# A minibinder on the helical face of thiamine-phosphate kinase

A phenylalanine near the end of a target helix marked this site, with a leucine beside it and a stretch of small side chains nearby. The target was thiamine-phosphate kinase from Pseudomonadota, and the binder was a three-helix miniprotein of 64 residues. Every structure and outcome here was computed, and none was confirmed by experiment.

Target sequence: MTKQFLQSPPSNTHKLGEFELIRDIFKTRAEQMMKAKPQHAPLLGIGDDGAVIASRPNEELVITTDMLVADRHFFADADPYLVGKKSLAVNLSDLAAMGAKPTGFTLALALPKQRQAWLHGFANGLFDLAELFDCHLIGGDTCQGPLTISITAFGVIPSGQAIKRSGAQVGDSIWVSGELGDARLDIAY

Starting binder sequence: GINYESARQLKKEFQKMPPEEAEKLAEKYIKEYKKEKEKGDDGEDVEDLMIIAMLLLAALYMNL

Backbone model:
Amino acid sequence: MTKQFLQSPPSNTHKLGEFELIRDIFKTRAEQMMKAKPQHAPLLGIGDDGAVIASRPNEELVITTDMLVADRHFFADADPYLVGKKSLAVNLSDLAAMGAKPTGFTLALALPKQRQAWLHGFANGLFDLAELFDCHLIGGDTCQGPLTISITAFGVIPSGQAIKRSGAQVGDSIWVSGELGDARLDIAY
Amino acid sequence: GINYESARQLKKEFQKMPPEEAEKLAEKYIKEYKKEKEKGDDGEDVEDLMIIAMLLLAALYMNL
């Protein structure tokens, strides 16, 4: 009798695949952040077929997306911690330019094999910035491929306060002055 | 508070800033943002600090 042939059972002791482990890292970090930072946390977060975020009366949703490709938008040998910060920061800047408060984002990541150390550095930079601004990772995916990072970020603005870029009347010099907490900002235009 | 027109102009100005200057300014405004946020205040000052910090961090990291 052949060995139980044919089974190489899907034993519960088989290791998870590399990209399955990577997706678990993002899910775990996102869940930890939801517990530690409940502001803007989704009603249903990463790990399901979709995410659920609350809508509030008198708020409008602002959405922005960007794509970063290694050796086009950042050096492939750049510090992964700084790449993590950069990838979210460019999206946060677009939300800020619209006057939006960030609430969440999705991450689509293509990553070469054997890059777990890179990934941990990337995740640390990403989540350090996400936690700073209460911007929750609510969905996305990771697959094998050339290093590519795409984030779609979401924010909210009070209804009727969004001004289209092409429709805004830009007038005179802008001064932001006075005390913001204990800080003072003086910028002349 | 910072409106859309001001935020767009601040973004352009911060993008011209040398990275070393952007880093120092970002550290200042992130510190103030955290301080004001921990007071539980979510008013206009906290939102202005948040906008400024996000724009500065993007200016800092744009050229990596």

In the starting model, binder residues Tyr33, Met50, Ala53, Met54 and Leu57 surrounded that phenylalanine, target Phe133. Binder helix 3 continued along target Ala96, Ser93 and Ala89, while helix 1 lay against target Ala97 and Met98. A script chose the mutations, all in the binder. Each trial was compared with the reference, meaning the best design up to that point.

## The Phe133 patch and its flanks

Trial 1 combined p.Tyr4Phe and p.Glu32Gln. Tyr4 had rested on target Ala97, Met98 and Arg165, and Glu32 on target Ala183. Relative to the reference, the pair seemed to leave predicted complex formation unaffected, and it was not kept. Phe4 retained only target Met98, and Gln32 had no stable partner. Neither the tyrosine hydroxyl nor the glutamate charge appeared essential.

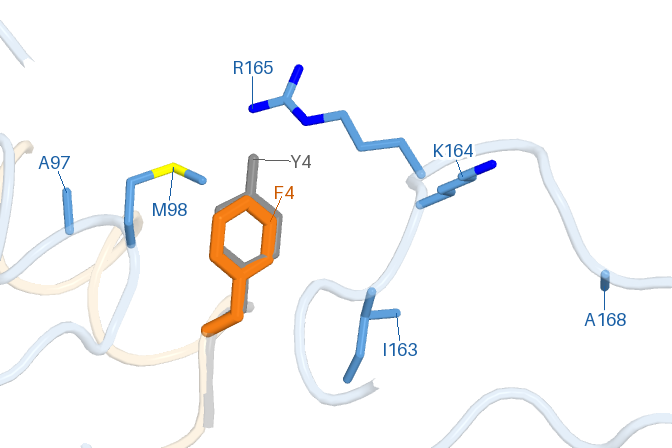
The p.Tyr4Phe mutation near target Ala97, Met98 and Arg165, with the old side chain gray, the new one orange and target residues blue. Each close-up shows one of several predicted models, with close polar atoms joined by dashes; only those that persist from model to model count as bonds in the text.

Trial 2 made p.Leu49Phe and p.Ala58Leu. Leu49 had no lasting target contact, while Ala58 sat against target Ala89 and Ser93. The mutant was classed as affinity-reducing in the prediction and was dropped. Leu58 met target Val90 and Ser93, Phe49 stayed off the target, and the binder shifted. A leucine may have been too large where the two helices approached closely, although Phe49 could also have disturbed the binder's own packing.

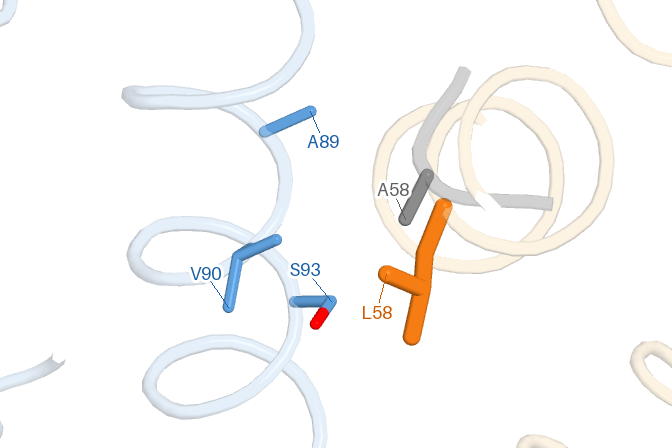
The p.Ala58Leu mutation beside target Ala89, Val90 and Ser93.

Trial 3 paired p.Glu36Ser with p.Met50Trp. Glu36 had no steady partner on the target, whereas Met50 lay against target Lys101, Pro102 and Phe133. The pair appeared to impair predicted binding severely and was discarded. Trp50 reached the same residues, and Ser36 remained out of contact. However, the binder moved, Leu55 lost target Ser93, and binder Lys37 drew away from the like-charged target Lys37. A rigid indole plausibly could not fit the space occupied by a flexible methionine, though the serine's share was not separated out.

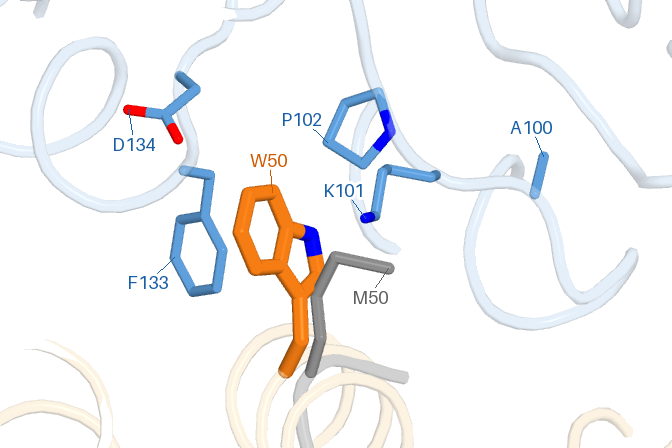
The p.Met50Trp mutation among target Lys101, Pro102 and Phe133.

Trial 4 introduced p.Tyr33Phe and p.Glu47Arg. Tyr33 had covered target Leu132 and Phe133, and Glu47 had formed a salt bridge with target Lys101. The prediction flagged this variant as probably indistinguishable from the reference, which stayed in place. Phe33 kept only target Phe133. Arg47 gave up the bridge and hydrogen-bonded to the backbone of target Gly99, while binder Ile51 settled against target Ala96 and Gly99. The gains and losses may have cancelled.

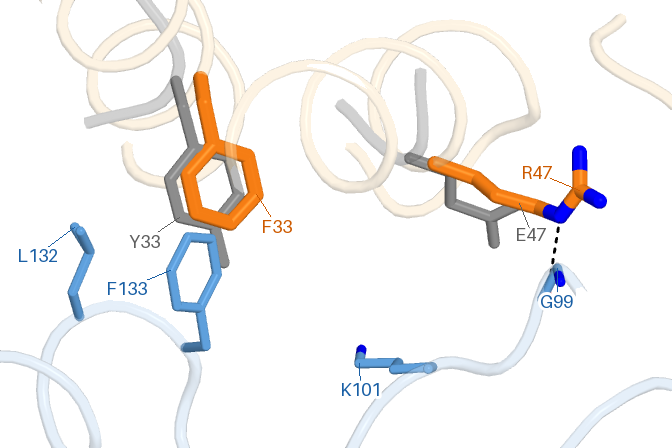
The p.Tyr33Phe and p.Glu47Arg mutations with target Gly99, Lys101, Leu132 and Phe133.

Trial 5 tested p.Glu32Gly and p.Leu57Arg. Glu32 had touched target Ala183, and Leu57 had pressed on target Phe133. Taken together, they appeared to disfavor predicted binding strongly and were rejected. The complex could not be modelled with confidence, so no new contacts could be assigned. Placing a charge in the nonpolar cluster was the likelier cause, since glutamine had been tolerated at position 32. Glycine could nevertheless have weakened helix 2.

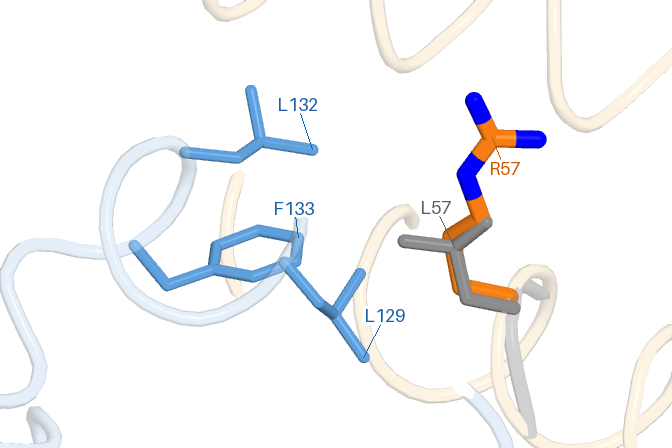
The p.Leu57Arg mutation near target Leu129, Leu132 and Phe133.

## The binder's C-terminus and the Ala96 edge

Trial 6 made p.Glu13Lys and p.Leu64Tyr. Glu13 had no regular target contact. The terminal Leu64 lay on target Leu82 and made a backbone hydrogen bond to target Lys86. Modelled complex formation seemed unchanged from the reference, and neither mutation was retained. Tyr64 still covered target Leu82 but lost the hydrogen bond, while Lys13 found no partner. The chain end probably had room for either large side chain.

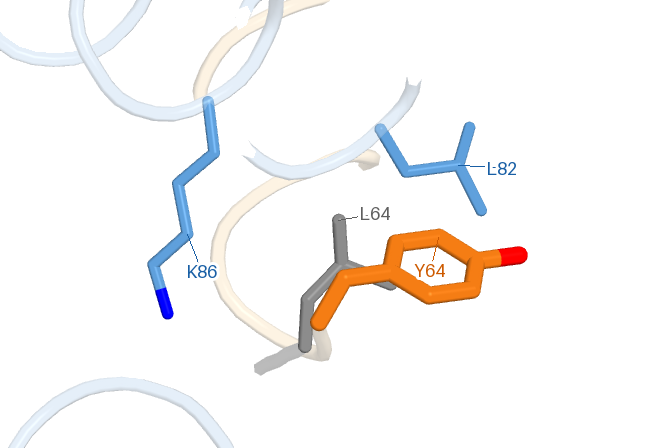
The p.Leu64Tyr mutation beside target Leu82 and Lys86.

Trial 7 combined p.Glu36Leu, at a position clear of the target, with p.Met62Asp, where methionine only grazed target Lys86. The mutant was classed as affinity-neutral in the model and was set aside. Leu36 made no stable contact, and Asp62 also merely brushed the lysine. An opposite charge nearby was evidently not enough to produce a salt bridge.

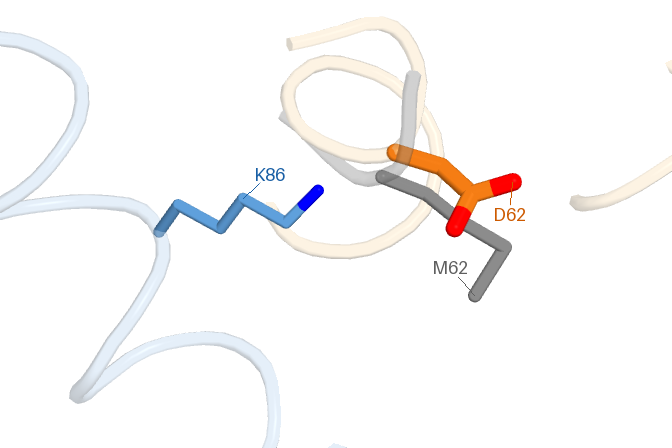
The p.Met62Asp mutation near target Lys86.

Trial 8 paired p.Lys28Tyr with p.Ile51Asn. Lys28 had lightly touched target Ala183, and Ile51 had skimmed target Ala96 and Gly99. The pair appeared to have no effect on predicted binding, so the reference stood. Tyr28 lacked a steady contact, while Asn51 leaned on target Ala96. In a shifted pose, binder Gln9 met target Trp175 and binder Glu13 formed a salt bridge with target Arg184, but Ala58 lost target Ser93. New contacts thus came with no net advantage.

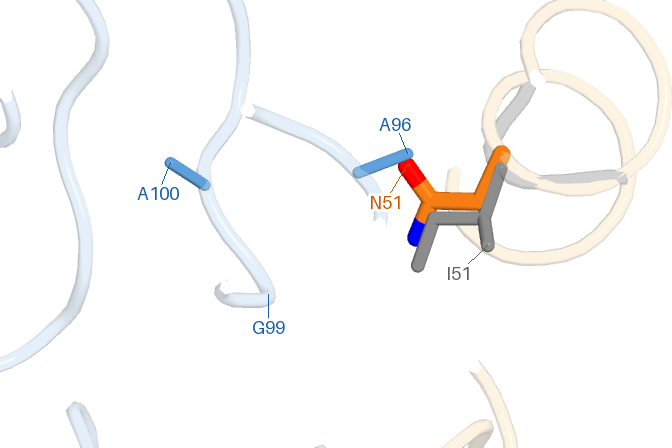
The p.Ile51Asn mutation beside target Ala96, Gly99 and Ala100.

## Helix 1 and its neighbors

Trial 9 introduced p.Ser6Thr and p.Val46Glu. Ser6 had only brushed target Tyr189, and Val46 had no consistent partner. The variant was flagged as probably no different from the reference in predicted affinity and was not adopted. The pose moved, leaving Thr6 in faint contact with target Val170 and Glu46 with none. Both positions seemed peripheral.

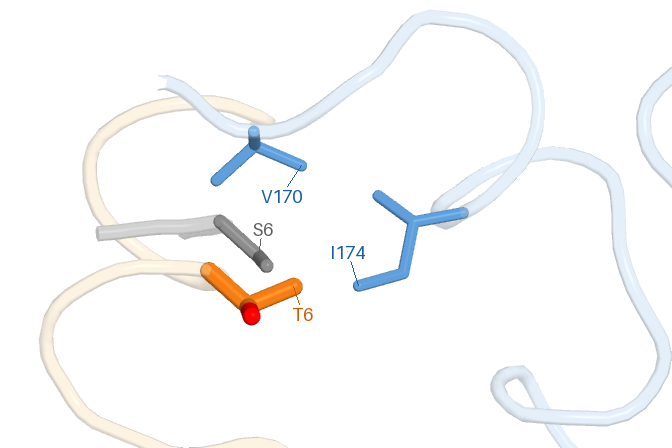
The p.Ser6Thr mutation near target Val170 and Ile174.

Trial 10 tested p.Ser6Pro and p.Leu10Met. Ser6 had been at the margin of target Tyr189, while Leu10 rested on target Ile187. Together they appeared binding-neutral in the prediction and were left behind. The binder repositioned, with Pro6 on target Leu185 and Met10 out of steady contact. Binder Tyr4 lost target Ala97, and Ala58 lost target Ser93. Such reshuffling without a penalty suggested that this end of helix 1 had no single preferred seat.

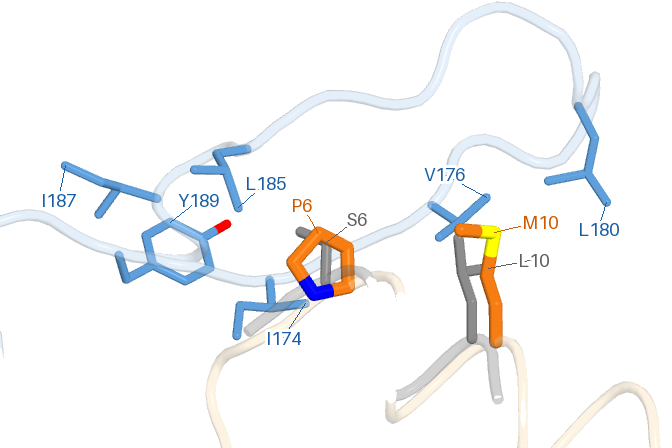
The p.Leu10Met and p.Ser6Pro mutations with target Leu185, Ile187 and Tyr189.

Trial 11 made p.Ser6Gln and p.Glu32Lys, replacing the residues that had grazed target Tyr189 and rested on target Ala183, respectively. Against the reference, they seemed to leave computed complex formation unaffected, and they were not kept. The pose shifted again, with Gln6 reaching target Gly171 and Lys32 making no lasting contact. The tolerated charge reversal further suggested that Glu32 contributed little.

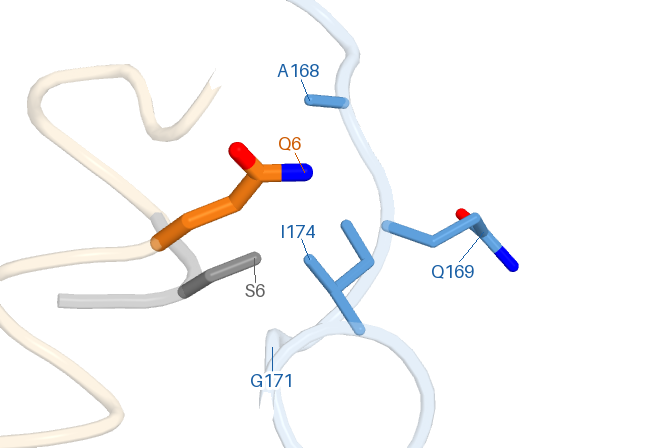
The p.Ser6Gln mutation near target Gln169, Gly171 and Ile174.

Trial 12 combined p.Tyr4Pro with p.Glu47Arg. Tyr4 had lain across target Ala97, Met98 and Arg165, and Glu47 had paired with target Lys101. The mutant was classed as affinity-enhancing in the prediction and became the reference, carrying both mutations forward. Pro4 sat on target Met98, and Arg47 again bonded to the backbone of target Gly99. As the binder shifted, Lys11 gained a hydrogen bond to target Ser93, Ile51 met target Gly99, and Tyr61 met target Ala89. Binder Tyr33 lost target Leu132, and Leu55 lost target Ser93.

Proline is often accommodated in the first turn of a helix, and its compact ring may have allowed closer seating. Arg47 had brought no gain alongside Phe33, which pointed to Pro4 or to the combination, but neither mutation was tested alone.

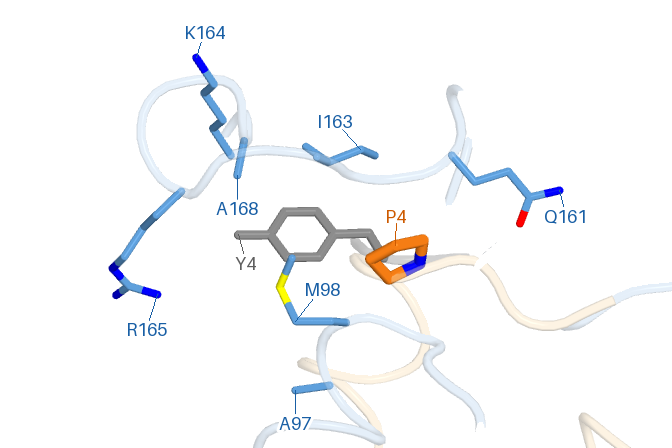
The p.Tyr4Pro mutation near target Ala97, Met98, Gln161 and Arg165.

Trial 13 added p.Ser6Gln and p.Pro19Lys to the new reference, in which neither original residue held a target contact. They appeared to make no difference to predicted binding and were dropped. Gln6 skimmed target Ser173 and Ile174, Lys19 stayed clear, and binder Tyr33 regained target Leu132. Position 6 again seemed too marginal to matter.

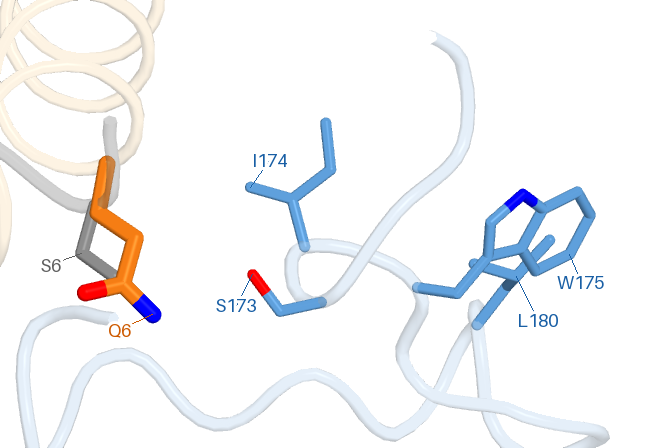
The p.Ser6Gln mutation beside target Ser173 and Ile174.

## Helix 3 and the adjoining face of helix 2

Trial 14 paired p.Met50Ser with p.Tyr61Trp. Met50 had contacted target Lys101, Pro102 and Phe133. Tyr61 had lain along target Lys85, Lys86 and Ala89, hydrogen-bonding to Lys85. The prediction flagged the pair as probably level with the reference, and it was not retained. Ser50 kept only target Phe133, while Trp61 lost the hydrogen bond but extended its packing to target Leu129.

Elsewhere, binder Arg8, Tyr33 and Leu55 gained contacts with target Ala97, Leu132 and Ser93, respectively. Binder Lys11 and Ala58 lost their links to target Ser93, and Leu64 lost its bond to target Lys86. Position 50 seemed to accept shrinking more readily than enlargement, although Trp61 may have offset a loss.

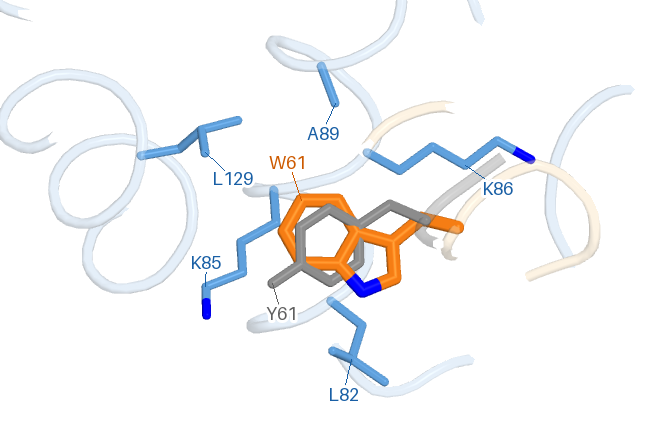
The p.Tyr61Trp mutation among target Lys85, Lys86, Ala89 and Leu129.

Trial 15 made p.Ala22Leu and p.Ala58Gly. Ala22 had no stable target contact, and Ala58 lay against target Ala89 and Ser93. Taken as a pair, they appeared to favor binding in the model, and both entered the reference. Gly58 only just touched the same residues, and Leu22 remained off the target. Binder Arg8 gained target Ala97 and Phe14 gained target Leu185, while the hydrogen bonds from Lys11 to target Ser93 and from Tyr61 to target Lys85 disappeared.

Removing the methyl group may have eased a tight fit between the helices, consistent with the poorer result for the Leu58 variant. Leu22 might instead have helped through the binder's internal packing, and the trial could not distinguish these explanations.

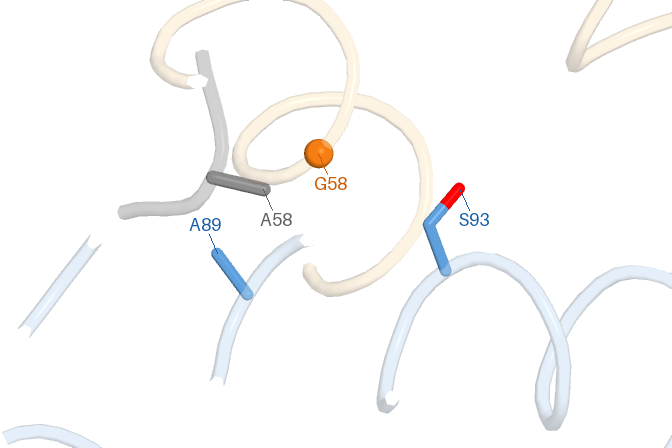
The p.Ala58Gly mutation facing target Ala89 and Ser93.

Trial 16 introduced p.Lys16Asp and p.Tyr29Ile. Lys16 had no steady partner, and Tyr29 only brushed target Val176. Predicted complex formation seemed unchanged relative to the reference, which was kept. Neither new side chain engaged the target, and binder Phe14 lost target Leu185. That contact therefore seemed unlikely to explain the preceding gain by itself.

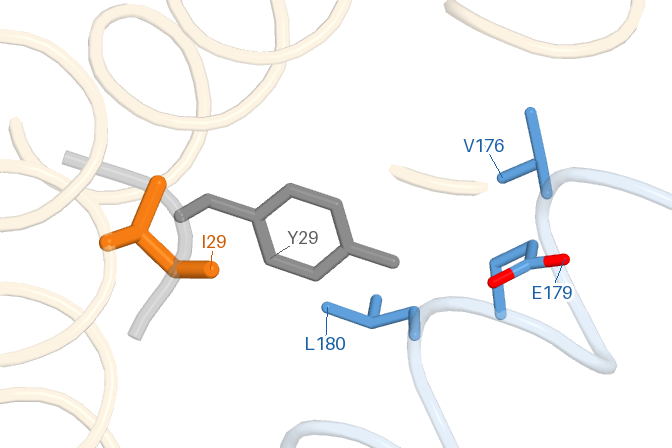
The p.Tyr29Ile mutation near target Val176, Glu179 and Leu180.

## The interface as a whole

The best design came from trial 15 and carried p.Tyr4Pro, p.Ala22Leu, p.Glu47Arg and p.Ala58Gly. Its predicted binding was far better than that of the start, and its interface was modelled with confidence.

Final binder sequence: GINPESARQLKKEFQKMPPEELEKLAEKYIKEYKKEKEKGDDGEDVRDLMIIAMLLLGALYMNL

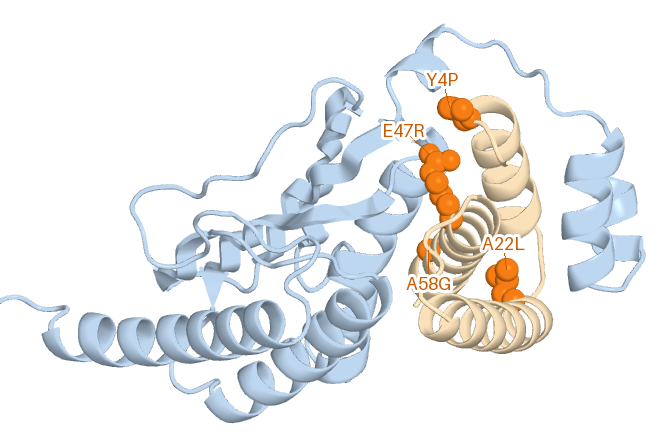
The final complex, with the target pale blue, the binder pale orange and the side chains that differ from the start shown as orange spheres.

The predictions favored a largely nonpolar surround for target Leu132 and Phe133, supplied by binder Ile30, Tyr33, Met50, Ala53, Met54 and Leu57. Binder Ile51, Met54 and Leu55 extended that surface over target Ala96. Several of these positions were never varied, so their importance rested on modelled contacts alone.

The favored design had minimal bulk at position 58, facing target Ala89 and Ser93, and a compact proline at position 4 against target Met98. An aromatic residue at position 61 suited the surface around target Lys85 and Lys86. Around the edge, binder Arg47 hydrogen-bonded to the target Gly99 backbone and to target Gln161. Binder Lys11, Lys37 and Asp42 formed salt bridges with target Asp94, Asp134 and Lys101, respectively.

Although every mutation was tested with a partner, the predictions argued against tryptophan at position 50, arginine at position 57 and leucine at position 58. They offered little reason to keep varying position 6 or the other marginal sites. Overall, they favored a close, uncrowded fit of helix 3, with nonpolar side chains at Phe133 of the target and charges kept to the rim.